# Substitutions in a minibinder against nicotinamidase

The surface of nicotinamidase that this binder covers is made largely of loops, flanked by short stretches of helix. It includes a glycine-containing loop, several aromatic side chains and many charged ones, most of them acidic.

Target sequence: MIEFEPGQLQEGDALVIVDVQKDFLPGGSLAVSEGDAVVPVLNRYIGEFHQRGLPVYATRDWHPPDHCSFREQGGIWPPHCIAGTEGAEYAPGLRLPATAVTISKATTPEKDAYSGFDDTDLAARLHAVGVKRVFVGGLATDYCVLNTVRDALNEGFGVMLLRDAVRAVDVQPGDGDRAEREMESLGARPVKLGAR

Starting sequence of the 86-residue binder: MTEEEVLRRIEKTVKEHREIFEGENARQRAIFEAGIYHVEGFLKADREKRKRIIAALKYRLKRAYSEDMKEFLRKLIENLEILLAQ

Modelled complex:
């Protein structure tokens, strides 16, 4: 894992924050253990990107109340991130700049989408502003982060995995570690922000 | 084909794929388990919810990246469509 110095940020870099929403935090309907720990680390990345004029994108699950992923609809998850509810809001401490671009995913009952690229305009937006390399962090390492990273690589972006800003569900012990190894094998580079 | 015969075909499909997906990453295991839950929900559902369940499985099939997952989803969809046609 590489310590990343903010001075290495360059034109063509973008930050992609995955699903840092209240329902995925401790106390939420689909809580990720220690999921709130990503927030202060992501705020450091946000500050570095924003002060350099580099774009920030934030994905969110934005489900209808009858989304196919919910147990009542035959899915495996409790109801979560229902559009317009408090649970779907971004984490209260996440300091998204006003210029951050929100990407809503999984917005209709049948779209069981984990990736921020799946039936969204994220790829088109990134290409339109000349992004070449995306820095990806958020929730959860073994689900939406993994799938967003895979799709970013398939779209031709360089991918830096923010290893210090991800947390896993770990339904099975080690799921998060396996997901990180998979992302590395696909070409993502795990990084952490240098200590200060 | 009787409902019982269709359910036995689904059971066989689940059994054939369980070990494959238990060894996969969390997302693949989640999709497999969701398929099983969708069958259970289908059996309890009215016709309109049954159509939506099939649509959700078809959506997932279009985005499947492994042949084992495609085969699993395809077989589930085929059997559920037999039940929907009744």

All structures here are computed, and every effect on binding comes from calculation rather than experiment. Each design alters the binder's parent sequence, meaning the best one so far, and is compared with it.

1. Binder G41, in helix 2, makes no steady contact with the target. Does G41->V give tighter, looser or the same predicted binding? Much tighter. The valine rests against target G74, while binder Y37 loses its contact with target G75. The gain probably comes from added nonpolar packing, and replacing glycine may also steady the helix. V41 is carried forward.

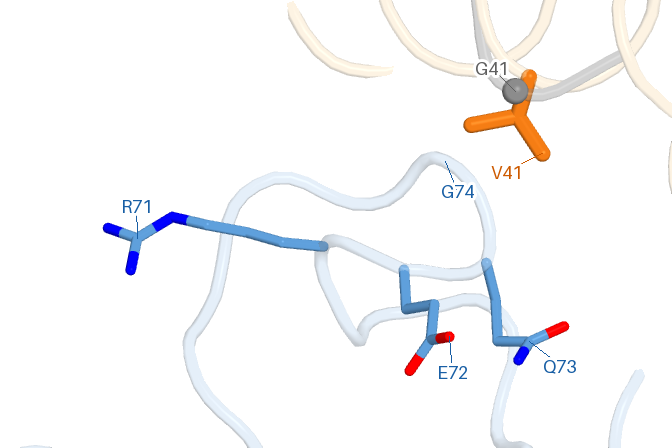
G41->V near target R71, E72, Q73 and G74, with the old side chain gray, the new one orange and target residues blue. Dashes in these pictures mark polar contacts in a single prediction; some don't hold up in repeat predictions, and the text doesn't count them.

2. Binder Y37, in helix 2, touches target G74. Binder Y59, in helix 3, lies against target K111, D112 and D118 and hydrogen-bonds to D118. Is Y37->Q + Y59->M predicted to bind worse than the parent sequence? Yes, far worse. The glutamine still touches G74, but the methionine keeps only K111, and binder R63 now sits near that like-charged lysine. Losing the Y59 contacts is the likelier cause, though this design cannot separate the substitutions.

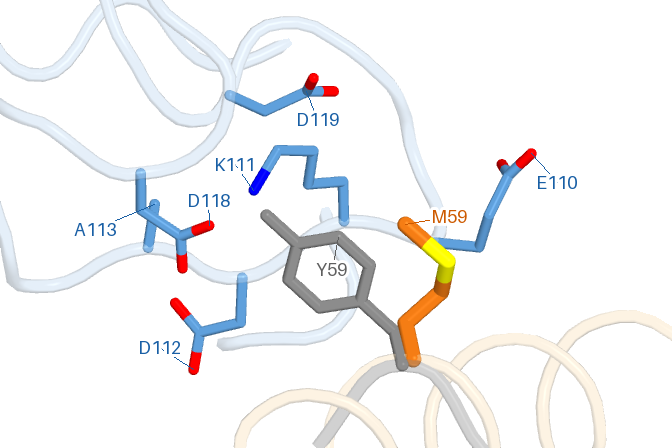
Y59->M beside target K111, D112, D118 and D119.

3. Binder R52, in helix 3, forms a salt bridge with target D66. Judge R52->E: does modelled binding drop? Yes, it drops steeply. The glutamate cannot be placed reliably, so its contacts are unknown. Reversing the charge plausibly turns attraction to D66 into repulsion.

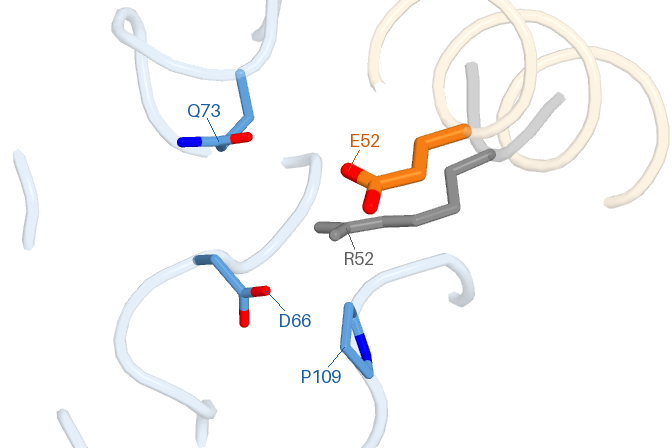
R52->E with target D66, Q73 and P109.

4. Binder Y37 leans on target G74. Is computed binding diminished in the Y37->N variant? No, it is greatly enhanced. Asparagine keeps that contact and adds a hydrogen bond to the backbone of target G75. Glycines leave their backbone accessible, which seems to suit a short amide. N37 joins V41 in the parent sequence.

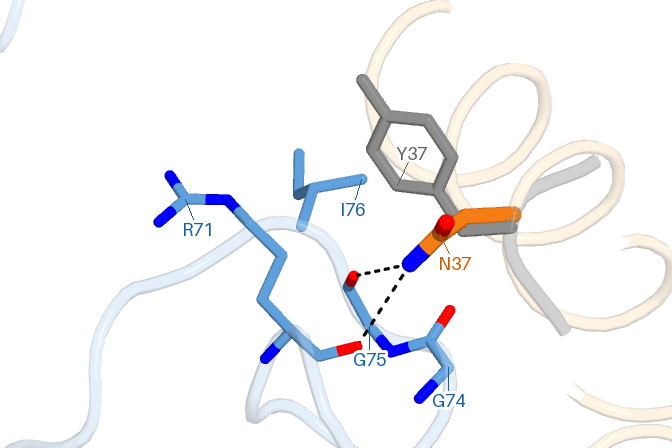
Y37->N beside target R71, G74, G75 and I76.

5. Binder Y65, in a loop, lies against target R150. Is predicted binding lost with Y65->V? No, it is roughly preserved. Valine makes no lasting contact with the target, suggesting that the ring's packing contributes little. The parent sequence keeps Y65.

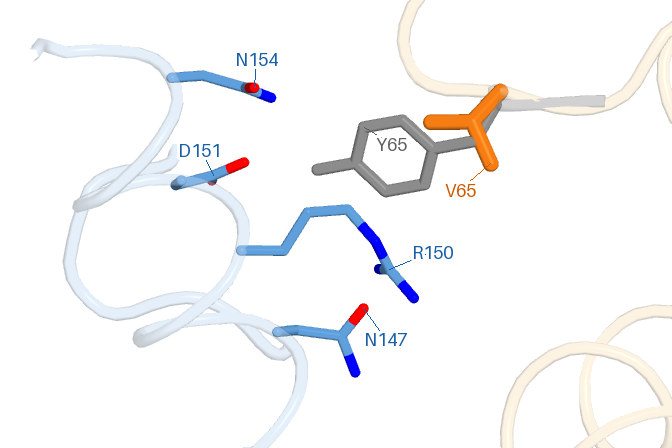
Y65->V near target N147, R150, D151 and N154.

6. Y65->F removes only the hydroxyl from the same ring next to target R150. Is binding expected to be tighter, looser or the same? About the same. Phenylalanine still meets R150, and together with the valine result this points to a tolerant position. The substitution is not kept.

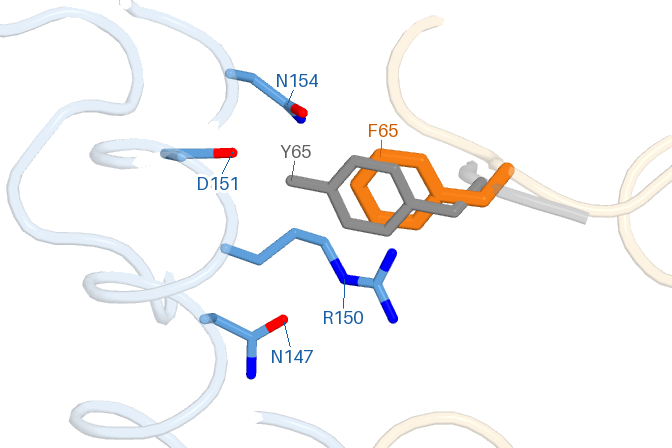
Y65->F with target R150 and nearby N147, D151 and N154.

7. In the current parent sequence, R52 holds target D66 by both a salt bridge and a hydrogen bond to its backbone. Is the R52->L variant a worse binder in the model? Yes, worse. Leucine settles against target P109 and E110 instead, and this packing apparently cannot repay the loss of both links to D66.

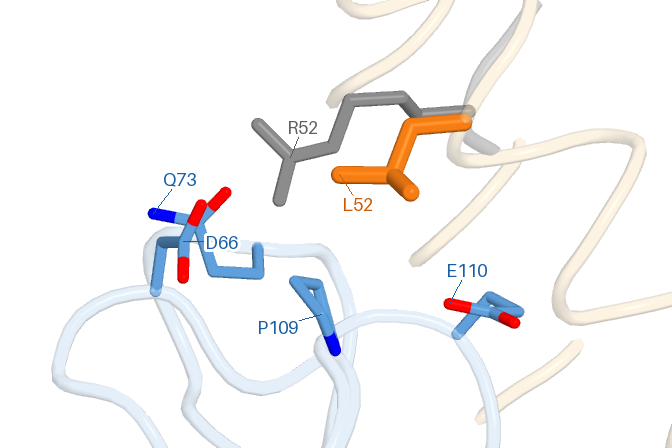
R52->L among target D66, Q73, P109 and E110.

8. R52->K puts lysine in place of that arginine, with its two links to target D66. Does predicted binding drop? No, it holds steady. Lysine keeps the salt bridge without the backbone hydrogen bond. Set beside glutamate and leucine, it suggests that positive charge is what matters here. The parent sequence retains R52.

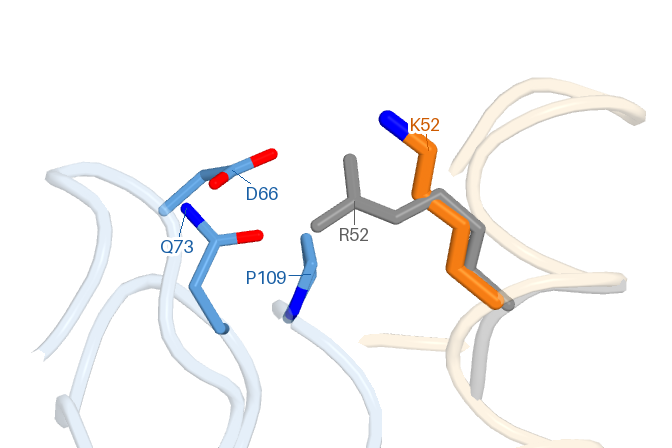
R52->K near target D66, Q73 and P109.

9. Binder N37 touches target G74 and hydrogen-bonds to the backbone of target G75. Is modelled binding diminished with N37->F? Yes, it is diminished. The ring contacts target G74 and I76, and binder H38 gains contact with target C68 and a hydrogen bond to the backbone of target Q73. Yet the G75 bond is gone. Tyrosine lacks it too, which may explain why both rings trail asparagine.

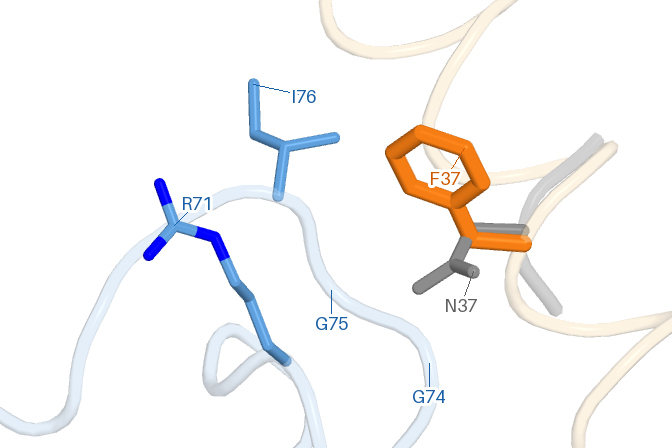
N37->F beside target R71, G74, G75 and I76.

10. Binder Y59 rests on target K111 and D118 and hydrogen-bonds to the latter. Is computed binding lost with Y59->I? Yes, it declines sharply. Isoleucine touches target E110 and K111 but, like methionine in design 2, misses D118. Tyrosine's long ring and terminal hydroxyl seem well suited to reaching that carboxylate.

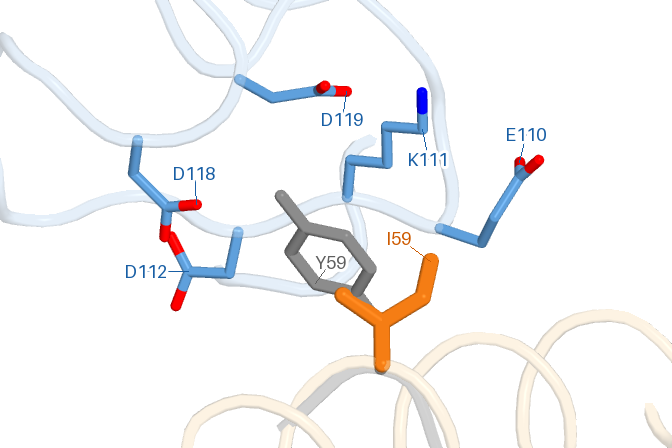
Y59->I with target E110, K111, D112 and D118.

11. Binder R29, in helix 2, contacts target Q172 and forms a salt bridge with target D175, while lying near the positive target R178. What is the predicted verdict on R29->N: tighter, looser or the same? Looser. The shorter, neutral asparagine finds no stable partner. Arginine's contacts appear to outweigh any repulsion from R178.

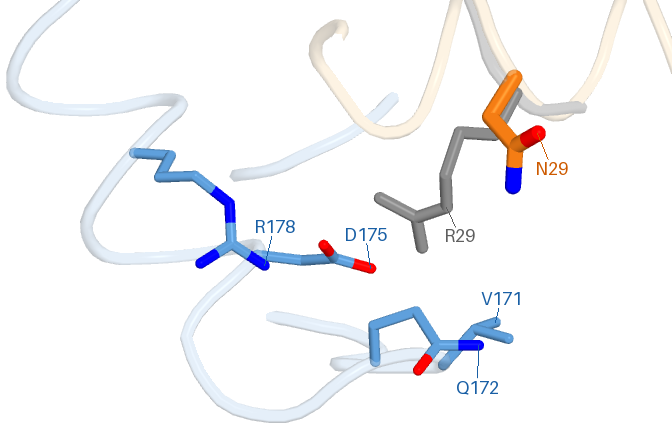
R29->N near target V171, Q172, D175 and R178.

12. Binder E33, within helix 2, only grazes target I76. Is E33->P expected to bind worse than the parent sequence? Yes, much worse. Proline sits against I76, so the contacts do not explain the result. A likely cause is strain in the helix, since proline lacks the backbone NH needed for helical hydrogen bonding.

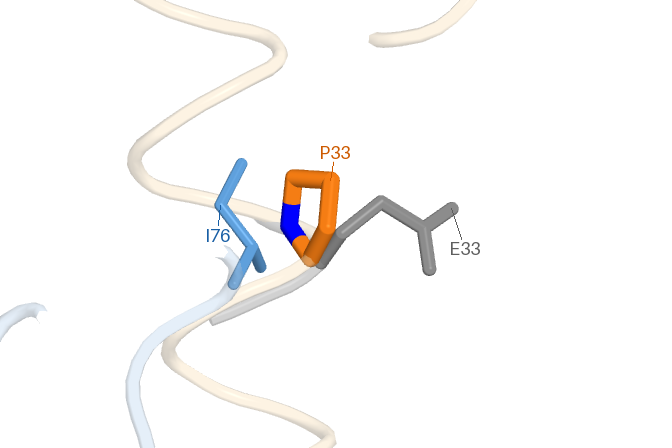
E33->P next to target I76.

13. In helix 2, binder R27 lies against target Y114 and N147 and hydrogen-bonds to N147. Binder H38 touches target G74 and bonds to its backbone through both main chain and side chain. Judge R27->Y + H38->F: does predicted binding drop? Yes, it drops heavily. The binder shifts, with the tyrosine meeting target L30, V32, W77 and V169 and the phenylalanine scarcely reaching G74. Other contacts form around target V169 and V171, but binder N25 loses target E182, and binder A26 loses target Y143 and D175. Disturbing two polar anchors probably unseats the helix, though neither substitution can be blamed alone.

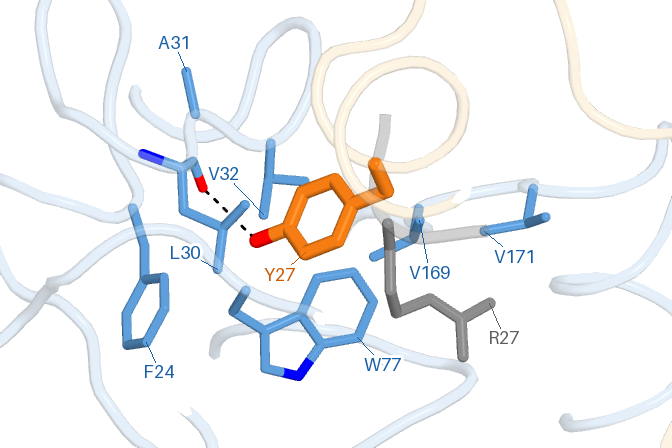
R27->Y near target L30, V32, W77 and V169, with the parent binder superimposed on the variant's pose.

14. Binder A56, in helix 3, nestles against target C68 and E110. Is modelled binding diminished in the A56->R variant? Yes, greatly. Arginine keeps both contacts and adds hydrogen bonds to target Q73, but its neighbors suffer. Binder R52 loses its salt bridge to target D66, and binder A55 and Y59 lose their packing against target E110 and D118, respectively. The long side chain may wedge the helix away from its partners.

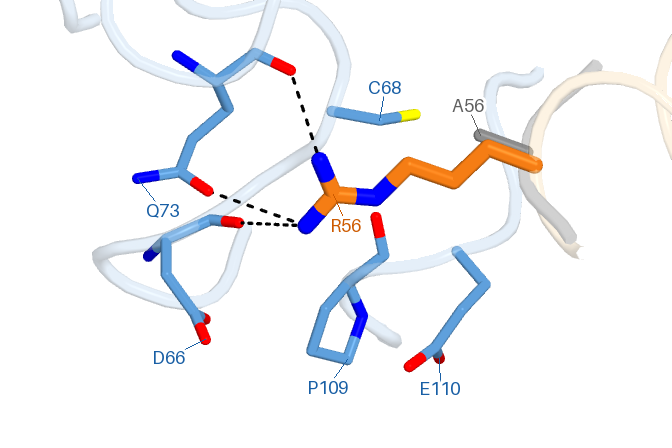
A56->R among target D66, C68, Q73 and E110.

15. Binder R27 contacts target Y114 and N147, while binder R60, in helix 3, forms a salt bridge with target D112 and hydrogen-bonds to its backbone. Is predicted binding lost with R27->T + R60->K? No, it improves. Threonine keeps both contacts, including the N147 hydrogen bond, and adds a bond to the backbone of target D142. Lysine retains just the salt bridge. The new backbone bond may explain the gain, but neither substitution is tested alone. Both enter the parent sequence.

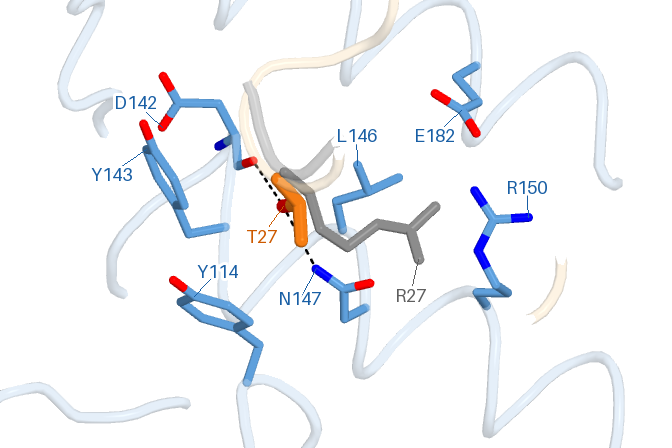
R27->T with target Y114, D142, Y143 and N147.

16. Binder A56 still sits against target C68 and E110. Does A56->V make computed binding tighter, looser or the same? About the same. Valine keeps both contacts. Binder H38 gains target C68 and Q73, and binder V41 also reaches Q73, while binder N37, A55 and K60 lose their links to target R71, E110 and D112, respectively. These changes seem to cancel, so modest extra bulk appears tolerable. A56 stays.

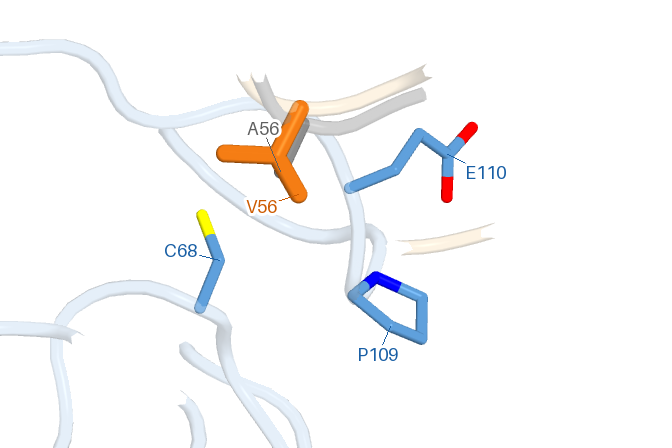
A56->V beside target C68, P109 and E110.

The best sequence overall is design 15, which carries R27->T + Y37->N + G41->V + R60->K and is predicted to bind far better than the start, with a confidently modelled interface.

Final sequence: MTEEEVLRRIEKTVKEHREIFEGENATQRAIFEAGINHVEVFLKADREKRKRIIAALKYKLKRAYSEDMKEFLRKLIENLEILLAQ

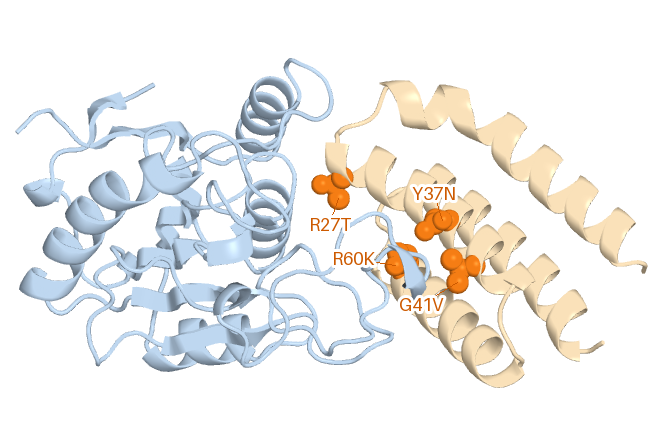
The final complex, with the target pale blue, the binder pale orange and the side chains that differ from the start as orange spheres.

Against this target, the predictions favor a binder whose helix 2 offers compact side chains and hydrogen bonds to exposed backbone. Binder N37 bonds to the backbone of target R71, G74 and G75, with binder H38 and the small, nonpolar V41 also gathered around G74. At the other end of the helix, binder A26 fits against target D142, Y143 and D175, and the long, positive R29 pairs with D175. Binder T27, favored in combination with K60, bonds to target D142 and N147.

Along helix 3, the predictions favor positive charges facing the target's aspartates: arginine or lysine at binder position 52 for target D66, with binder K60 and R63 meeting target D112 and D118. They prefer tyrosine at binder position 59 and a small residue, alanine or valine, at 56, while position 65 tolerates both replacements tried. They disfavor an acidic or nonpolar residue at 52, aromatic rings at 37, a short neutral residue at 29, an aliphatic one at 59, arginine at 56, proline inside helix 2, and tyrosine at 27 combined with phenylalanine at 38.